# Side-chain edits in a minibinder against NrdR

Target, the transcriptional repressor NrdR of Nitrosomonas europaea: MRCPFCGAEDTSVVDSRISEEGARIRRRRRCVECEKRFTTYETVELRFPQVIKQDGNRVEFNREKLYTSFARALHKRPVPTGQVDAAIERILQKLLGSGVQEISSRTIGEWVMQELYSLDKVAYIRFASVYRSFEDVGDFQEVIREVQSSPQNGDGPSS

Starting binder, 71 residues: MTVREVLRELWAVAADLLSDLEGEAYRRFFERNADRLRRLWRALDAHGGTAAFLDVFFGEDEEERRRRAQQ

Co-folded model of the target and the binder:
């Protein structure tokens, strides 16, 4: 750690303790050149996990694809932009807060389904028609019945 | 048809269907579009079904892989 007072490259740790909040490490440091003391904090750096494709290969998470997924599902739907942005932010926070290095694309799809169910039932059914690999019109009727029978029970999509 | 074309068509048909959730209108839509929907779902399945969808939406599809390989 570089000294903030004189620019010396070497500073030594003279005390360390975990913050009472548990989220960071507090360190007391002393410069070997100018002997001044200062305090530093260490915290977790959060990064997006890589996405595990269905074939097992890994790709970088692309937040633009997440935005596009919501835009496609909500095309011509009367959902305020603020609600869509909040839903996307909740998913981004799940990704950043998970601490995992890798996540399946299916898990991301499940989170999108949960958010769409709360945002707009039509968008939810649009997404489900592709995500659940519907094979005939009966699958559509089943999902329509699900949405019509439980509009306000607060449950997300089952998965 | 490419996987992106199949998904676009499925999405367009599903959007038309679901704008009409009230009354009997969705039943008539099913009747008119049943064969088209079945063909599109089978075409998607031939591309890998849910896996192809997840690659396009959350992963990397063949088009994107080709663009990246040009570097």
């Amino acid at each position: 750690m570089r000294c903030p007072f004189c620019g010396a490259e070497d500073t030594s740790v003279v005390d360390s303790r975990i913050s009472e909040e548990g989220a960071r490490i507090r360190r007391r440091r002393r410069c070997v050149e100018c002997e001044k003391r200062f305090t530093t904090y260490e915290t977790v750096e959060l990064r997006f996990p890589q996405v595990i494709k269905q074939d097992g290969n890994r790709v970088e998470f692309n937040r633009e694809k997440l935005y596009t997924s919501f835009a496609r599902a909500l095309h011509k739907r009367p959902v305020p932009t603020g609600q869509v942005d909040a839903a996307i932010e909740r998913i981004l926070q799940k990704l950043l807060g998970s601490g995992v290095q890798e996540i399946s694309s299916r898990t991301i799809g499940e989170w999108v389904m949960q958010e769409l169910y709360s945002l707009d039932k039509v968008a939810y059914i649009r997404f489900a028609s592709v995500y659940r690999s519907f094979e005939d019109v009966g699958d559509f009727q089943e999902v329509i019945r699900e949405v019509q029978s439980s509009p306000q029970n607060g449950d997300g999509p089952s998965s | 048809m490419t996987v992106r074309e199949v998904l676009r068509e499925l999405w367009a048909v599903a959007a038309d269907l679901l704008s009409d959730l009230e009354g009997e209108a969705y039943r008539r839509f099913f009747e008119r579009n049943a064969d088209r929907l079945r063909r599109l779902w089978r075409a998607l399945d031939a591309h890998g079904g849910t896996a192809a969808f997840l690659d396009v939406f959350f992963g990397e599809d063949e088009e994107e892989r080709r663009r990246r390989a040009q570097q």

The site is mostly helical. It combines nonpolar target residues such as Ile108, Val112, Phe127, Val130 and Phe140 with charged ones such as Lys53, Lys65, Arg106 and Glu135. All structures and effects on binding described here come from computation, not experiment. Each round edits the incumbent, the best design so far.

## Round 1: L21M+E64T

The binder's loop residue Leu21 rests on target Val122 and Ile144, while Glu64 in helix 4 forms a salt bridge with target Lys65. Against the incumbent, the variant loses heavily on predicted affinity. No reliable pose emerges. Losing the charge pair may matter, but the flexible methionine could also be responsible.

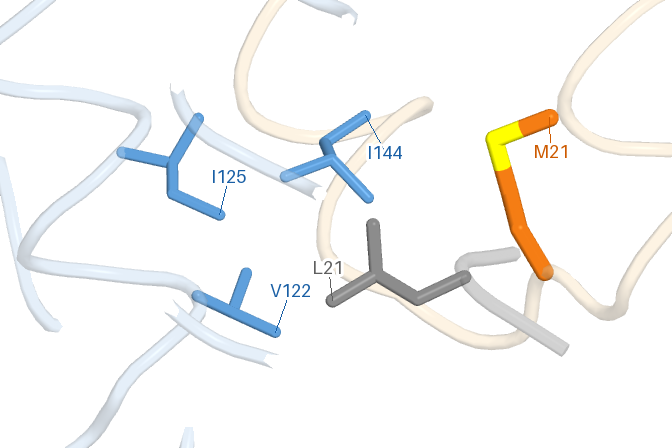
L21M overlaid on the earlier pose, with the old side chain gray, the new one orange, and target Val122, Ile125 and Ile144 blue. Here and below, any dashes link polar atoms that lie close in one sampled model; some don't hold up in repeat predictions, and the text doesn't count them.

## Round 2: A51S+F58Y

In binder helix 3, Ala51 touches target Gln54, and Phe58 sits among target Ser69, Ile108, Gly109, Val112 and Phe127. The pair appears to impair modelled binding severely, leaving the binder's placement uncertain. Each edit adds a hydroxyl. Burying one in the largely nonpolar pocket is plausibly costly, though neither edit is tested alone.

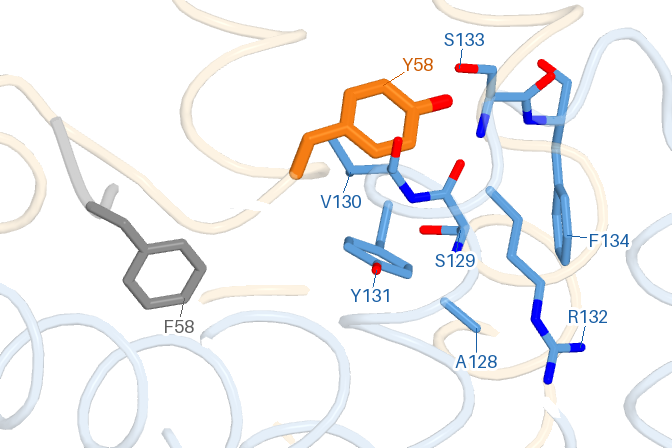
F58Y overlaid on the earlier pose, with target residues Ala128 through Phe134.

## Round 3: R65A

Arg65 in binder helix 4 lies near target Lys53, another positive charge. The binder bearing R65A is predicted to engage the target far less tightly than the incumbent. No dependable complex results. Removing a repulsion should help, so the contacts do not explain this.

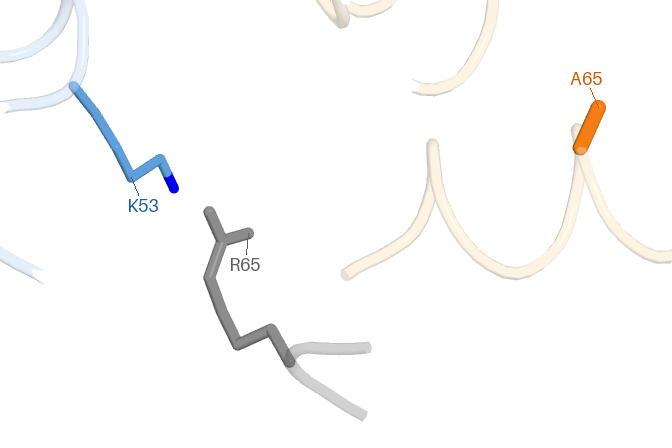
R65A overlaid on the earlier pose, with target Lys53.

## Round 4: D45R+T50Q

Asp45 in binder helix 2 has no lasting target contact, and Thr50 in helix 3 hydrogen-bonds to target Ser133. In the model, this form performs far better than the incumbent and replaces it.

Arg45 hydrogen-bonds to the backbone of target Phe134 and lies against Glu135. Gln50 hydrogen-bonds to target Arg106 and the backbone of Tyr131, which it also leans on. Binder Trp41 gains a hydrogen bond to the target's Ser129 backbone. Longer polar side chains probably reach more partners, and arginine may suit the acidic neighborhood, but the credit cannot be divided.

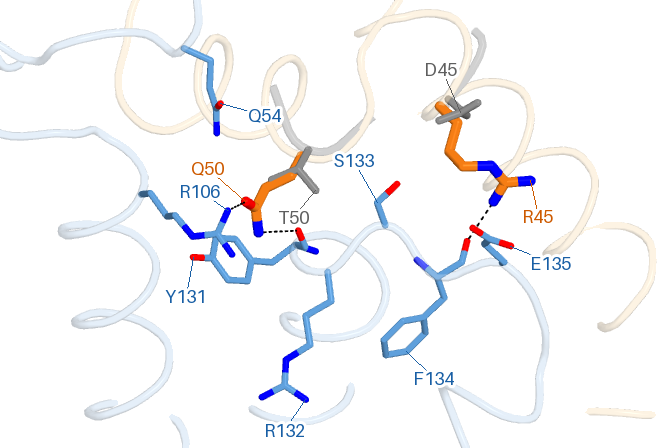
D45R+T50Q with target Arg106, Tyr131, Ser133, Phe134 and Glu135.

## Round 5: L54R

Leu54 in binder helix 3 nestles against target Ser105, Arg106 and Tyr131. Computed binding after L54R is far worse than the incumbent's, with no convincing pose. The edit likely sacrifices nonpolar packing while putting a positive charge beside target Arg106.

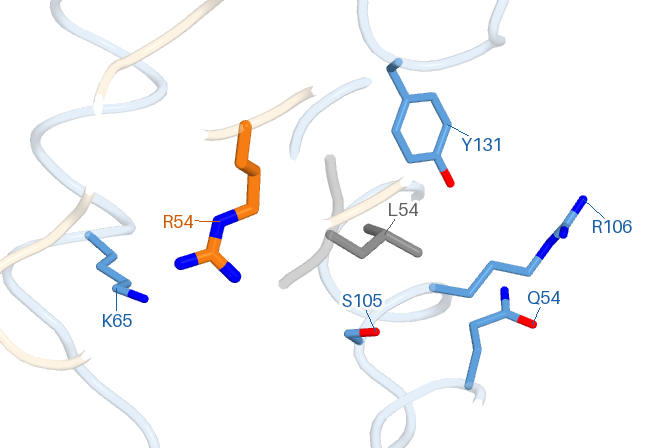
L54R overlaid on the earlier pose, with target Ser105, Arg106 and Tyr131.

## Round 6: R45F+F53M

Binder Arg45 contacts target Phe134 and Glu135, while Phe53 in helix 3 meets target Phe127, Val130 and Tyr131. The edited binder is expected to stick far worse than the incumbent. Its position is unresolved. Phenylalanine cannot supply arginine's side-chain hydrogen bond, and methionine gives up aromatic packing, so either loss could be responsible.

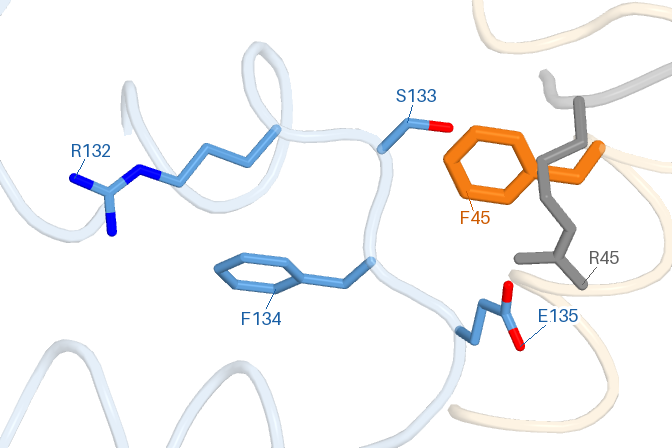
R45F overlaid on the earlier pose, with target Arg132 through Glu135.

## Round 7: W41Y

Trp41 in binder helix 2 covers target Phe134 through Val137 and Phe140, and bonds to the Ser129 backbone. The variant roughly ties on predicted affinity, so the incumbent stays. Tyrosine keeps the hydrogen bond but packs against only target Ser129 and Phe134. New contacts from binder Phe30 and Leu37, to target Gln141 and Val137 respectively, may offset the smaller ring.

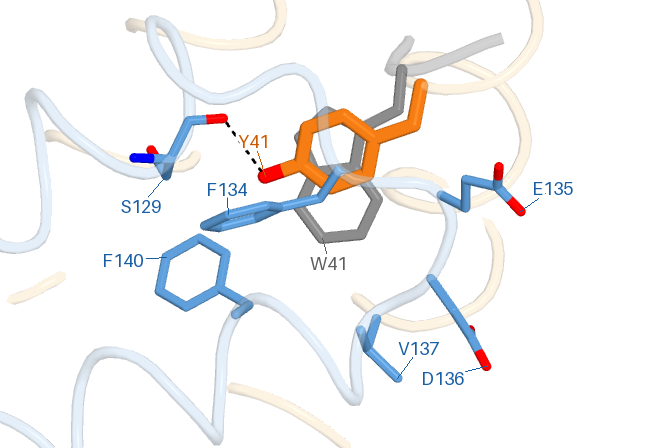
W41Y with target Ser129, Phe134, Val137 and Phe140.

## Round 8: F29L+A51L

Phe29 in binder helix 2 has no consistent target partner, and binder Ala51 adjoins target Gln54. The edits appear to weaken computed binding greatly, and no trustworthy pose remains. Leucine may be too bulky at 51, or Phe29 may support the binder's own fold.

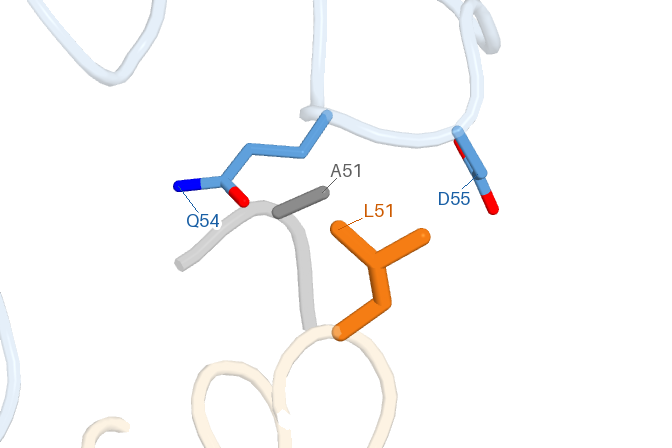
A51L with target Gln54 and Asp55.

## Round 9: W11Q+L21Y

Trp11 in binder helix 1 spans target Arg72, Ala73, Arg126, Phe127 and Val130. Binder Leu21 now touches target Val122 and Ile125. The variant is predicted to engage about as tightly as the incumbent, which is retained. Gln11 only grazes target Arg72, as Tyr21 does target Gln148. The contacts do not explain why so much packing seems dispensable.

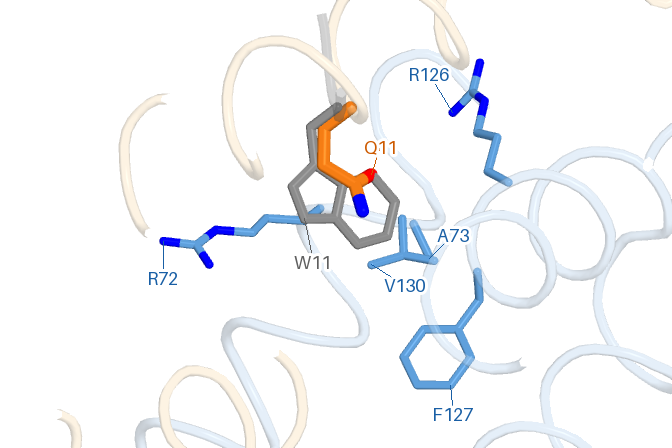
W11Q with target Arg72, Ala73, Arg126, Phe127 and Val130.

## Round 10: F57A

Phe57 in binder helix 3 lies against target Ser69 and Arg72. The F57A form performs better in the model and becomes the incumbent.

Alanine just brushes target Lys65, Leu66 and Ser69. Binder Phe58 gains a backbone hydrogen bond with target Asn62, and binder Asp61 a salt bridge with target Lys65, while a few other contacts lapse. The benefit may come from this segment settling differently.

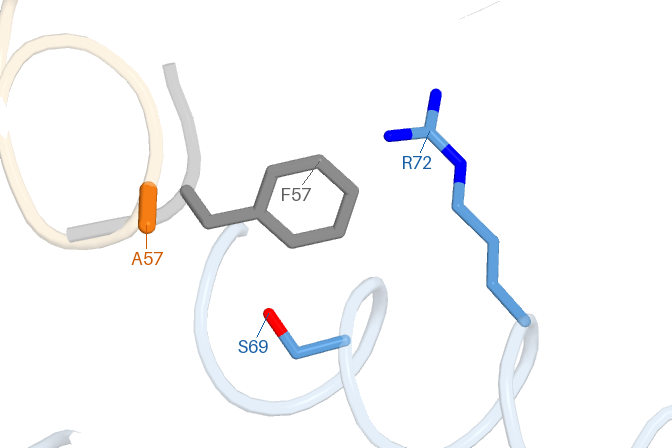
F57A with target Ser69 and Arg72.

## Round 11: S19K

The binder's loop residue Ser19 skims target Arg77 and Val122. Predicted binding after S19K is on par with the incumbent's, and the edit is dropped. Lysine finds no steady partner, suggesting that it faces solvent.

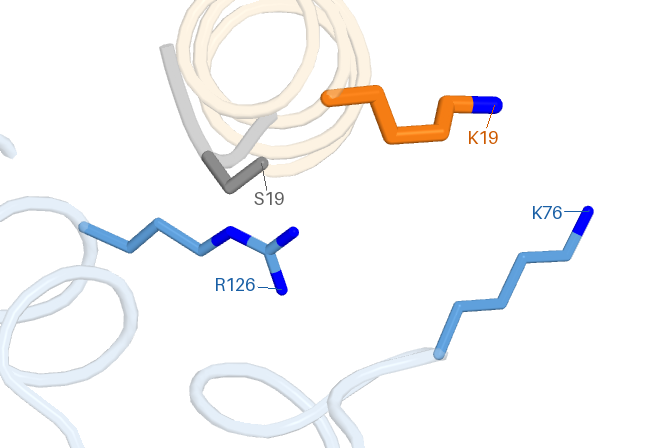
S19K, with the old binder overlaid on the new pose, beside target Lys76 and Arg126.

## Round 12: A15Y

Ala15 in binder helix 1 hydrogen-bonds through its backbone to target Arg126. The variant is expected to stick about as well as the incumbent, so alanine stays. Tyrosine keeps that bond and reaches target Arg72 and His75. Losses elsewhere, including binder Leu21 against target Ile125, may cancel the gain.

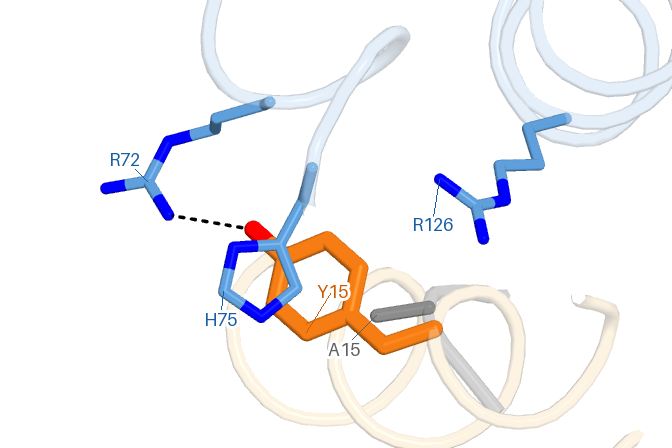
A15Y with target Arg72, His75 and Arg126.

## Round 13: L54R

This edit recurs with Ala57 in place, and binder Leu54 still meets target Ser105, Arg106 and Tyr131. Against the incumbent, the variant loses by a wide margin on predicted affinity. Again no pose is reliable, consistent with arginine being unwelcome beside target Arg106.

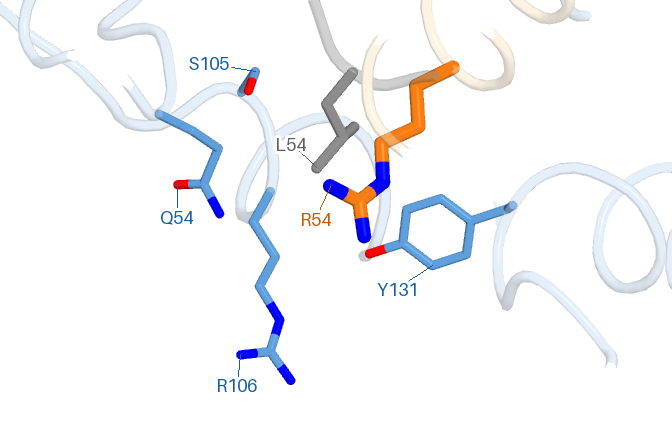
L54R overlaid on the earlier pose, with target Gln54, Ser105, Arg106 and Tyr131.

## Round 14: D55I

Asp55 in binder helix 3 rests against target Lys53. D55I appears to impair modelled binding sharply, leaving no well-defined complex. Isoleucine probably forfeits a favorable charge near the lysine, and its branched shape may fit poorly.

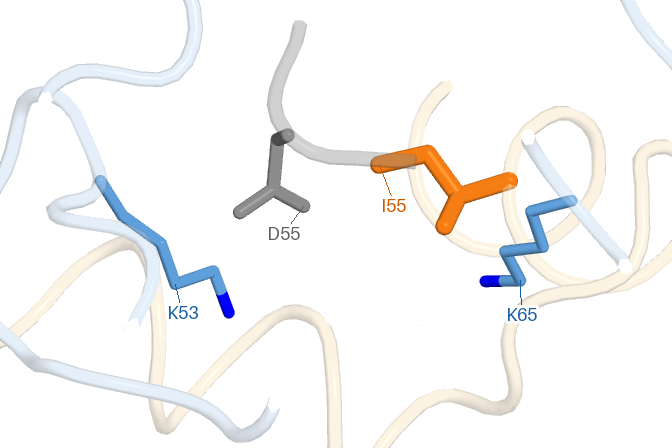
D55I overlaid on the earlier pose, with target Lys53 and Lys65.

## Round 15: A57Y

Binder Ala57 makes only glancing contact with target Lys65, Leu66 and Ser69. The binder bearing A57Y is computed to engage about as tightly as the incumbent, and is set aside. Tyrosine packs against target Ser69, while the backbone bond and salt bridge gained in round 10 disappear. Neither those bonds nor small size alone therefore seems to explain alanine's advantage over phenylalanine. Tyrosine's hydroxyl may make a ring more acceptable on this polar surface.

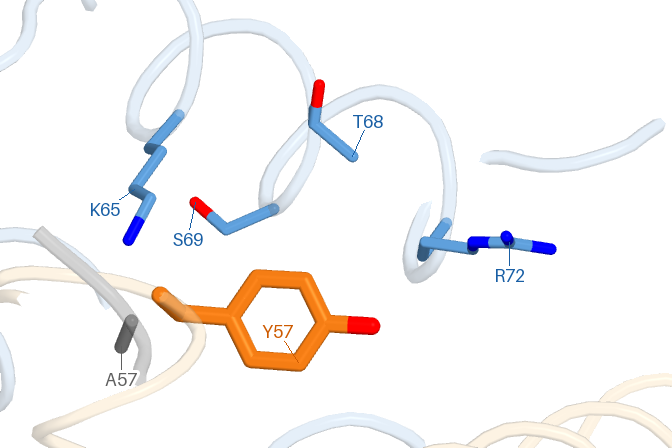
A57Y with target Lys65, Thr68, Ser69 and Arg72.

## Round 16: A14L

Ala14 in binder helix 1 touches target Arg126 and hydrogen-bonds to it through the backbone. The A14L form is predicted to perform better than the incumbent and takes its place.

Leucine keeps both interactions. Binder Ala15, Ala34 and Trp41 gain contacts with target His75, Val137 and Ser129 respectively, while binder Leu17 and Phe29 leave target Phe140. The larger side chain plausibly fills space beside Arg126 and adjusts how the helices sit.

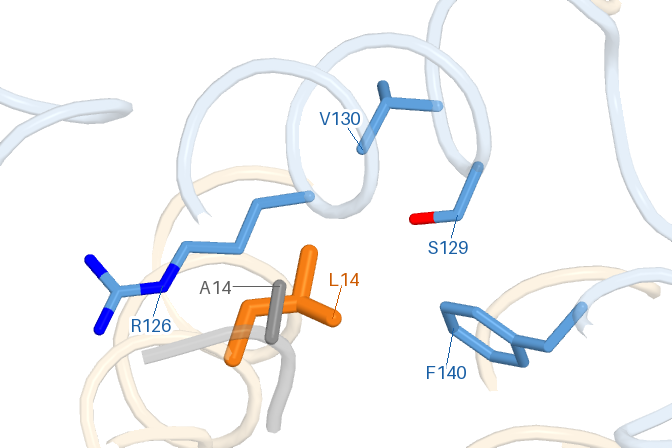
A14L with target Arg126, Ser129, Val130 and Phe140.

## Round 17: L18K+Y26V

The binder's loop residue Leu18 lies along target Lys76, its backbone bonded to Arg77. Tyr26 in binder helix 2 touches target Ile144. Modelled binding after the edits is about level with the incumbent's, so neither is kept. Lys18 preserves the backbone bond and Val26 the Ile144 contact, which may explain why a new positive charge near target Lys76 is tolerated.

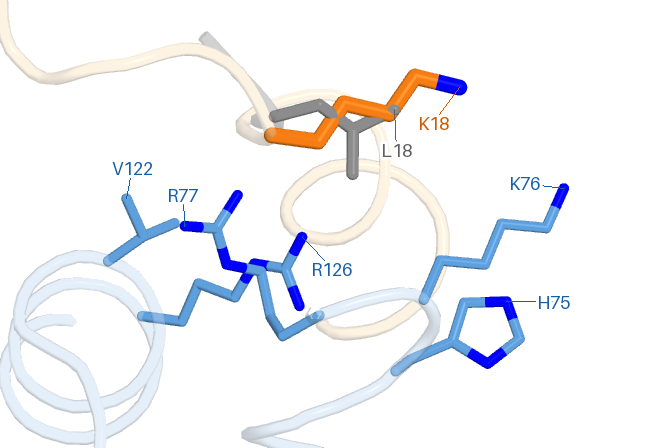
L18K with target His75, Lys76 and Arg77.

## The design with A14L+D45R+T50Q+F57A

The best design overall, predicted to bind far better than the start: MTVREVLRELWAVLADLLSDLEGEAYRRFFERNADRLRRLWRALRAHGGQAAFLDVAFGEDEEERRRRAQQ

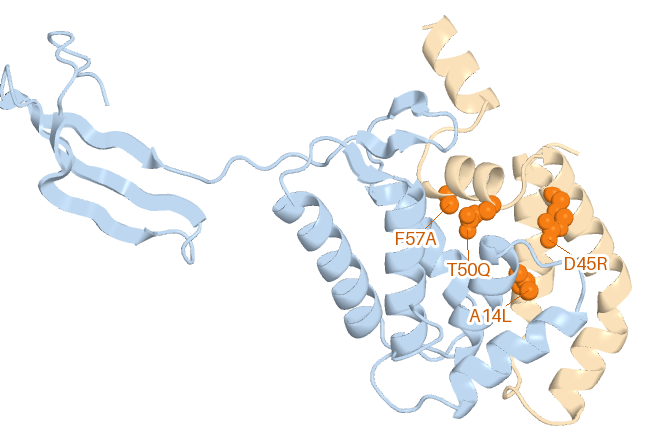
The final complex, with the target pale blue, the binder pale orange and the side chains changed from the start as orange spheres.

## What this target wants

The predictions favor a nonpolar face on binder helix 3, with Phe53, Leu54 and Phe58 against the target surface around Ile108, Phe127 and Tyr131. Beside it, they favor long hydrogen-bonding side chains, Arg45 and Gln50 as a pair, that can reach the target's backbone. Leucine is preferred to alanine at binder position 14, and alanine or tyrosine to phenylalanine at 57. Position 41 accepts either tryptophan or tyrosine, both rings that donate a hydrogen bond. Positions 11, 15, 18, 19, 21 and 26 tolerate the edits tried without gain.

The predictions argue against arginine at binder position 54, isoleucine in place of Asp55 and alanine in place of Arg65. With less certainty, because the edits come in pairs, they also favor keeping position 51 alanine, 53 aromatic, 58 free of a hydroxyl and 64 acidic.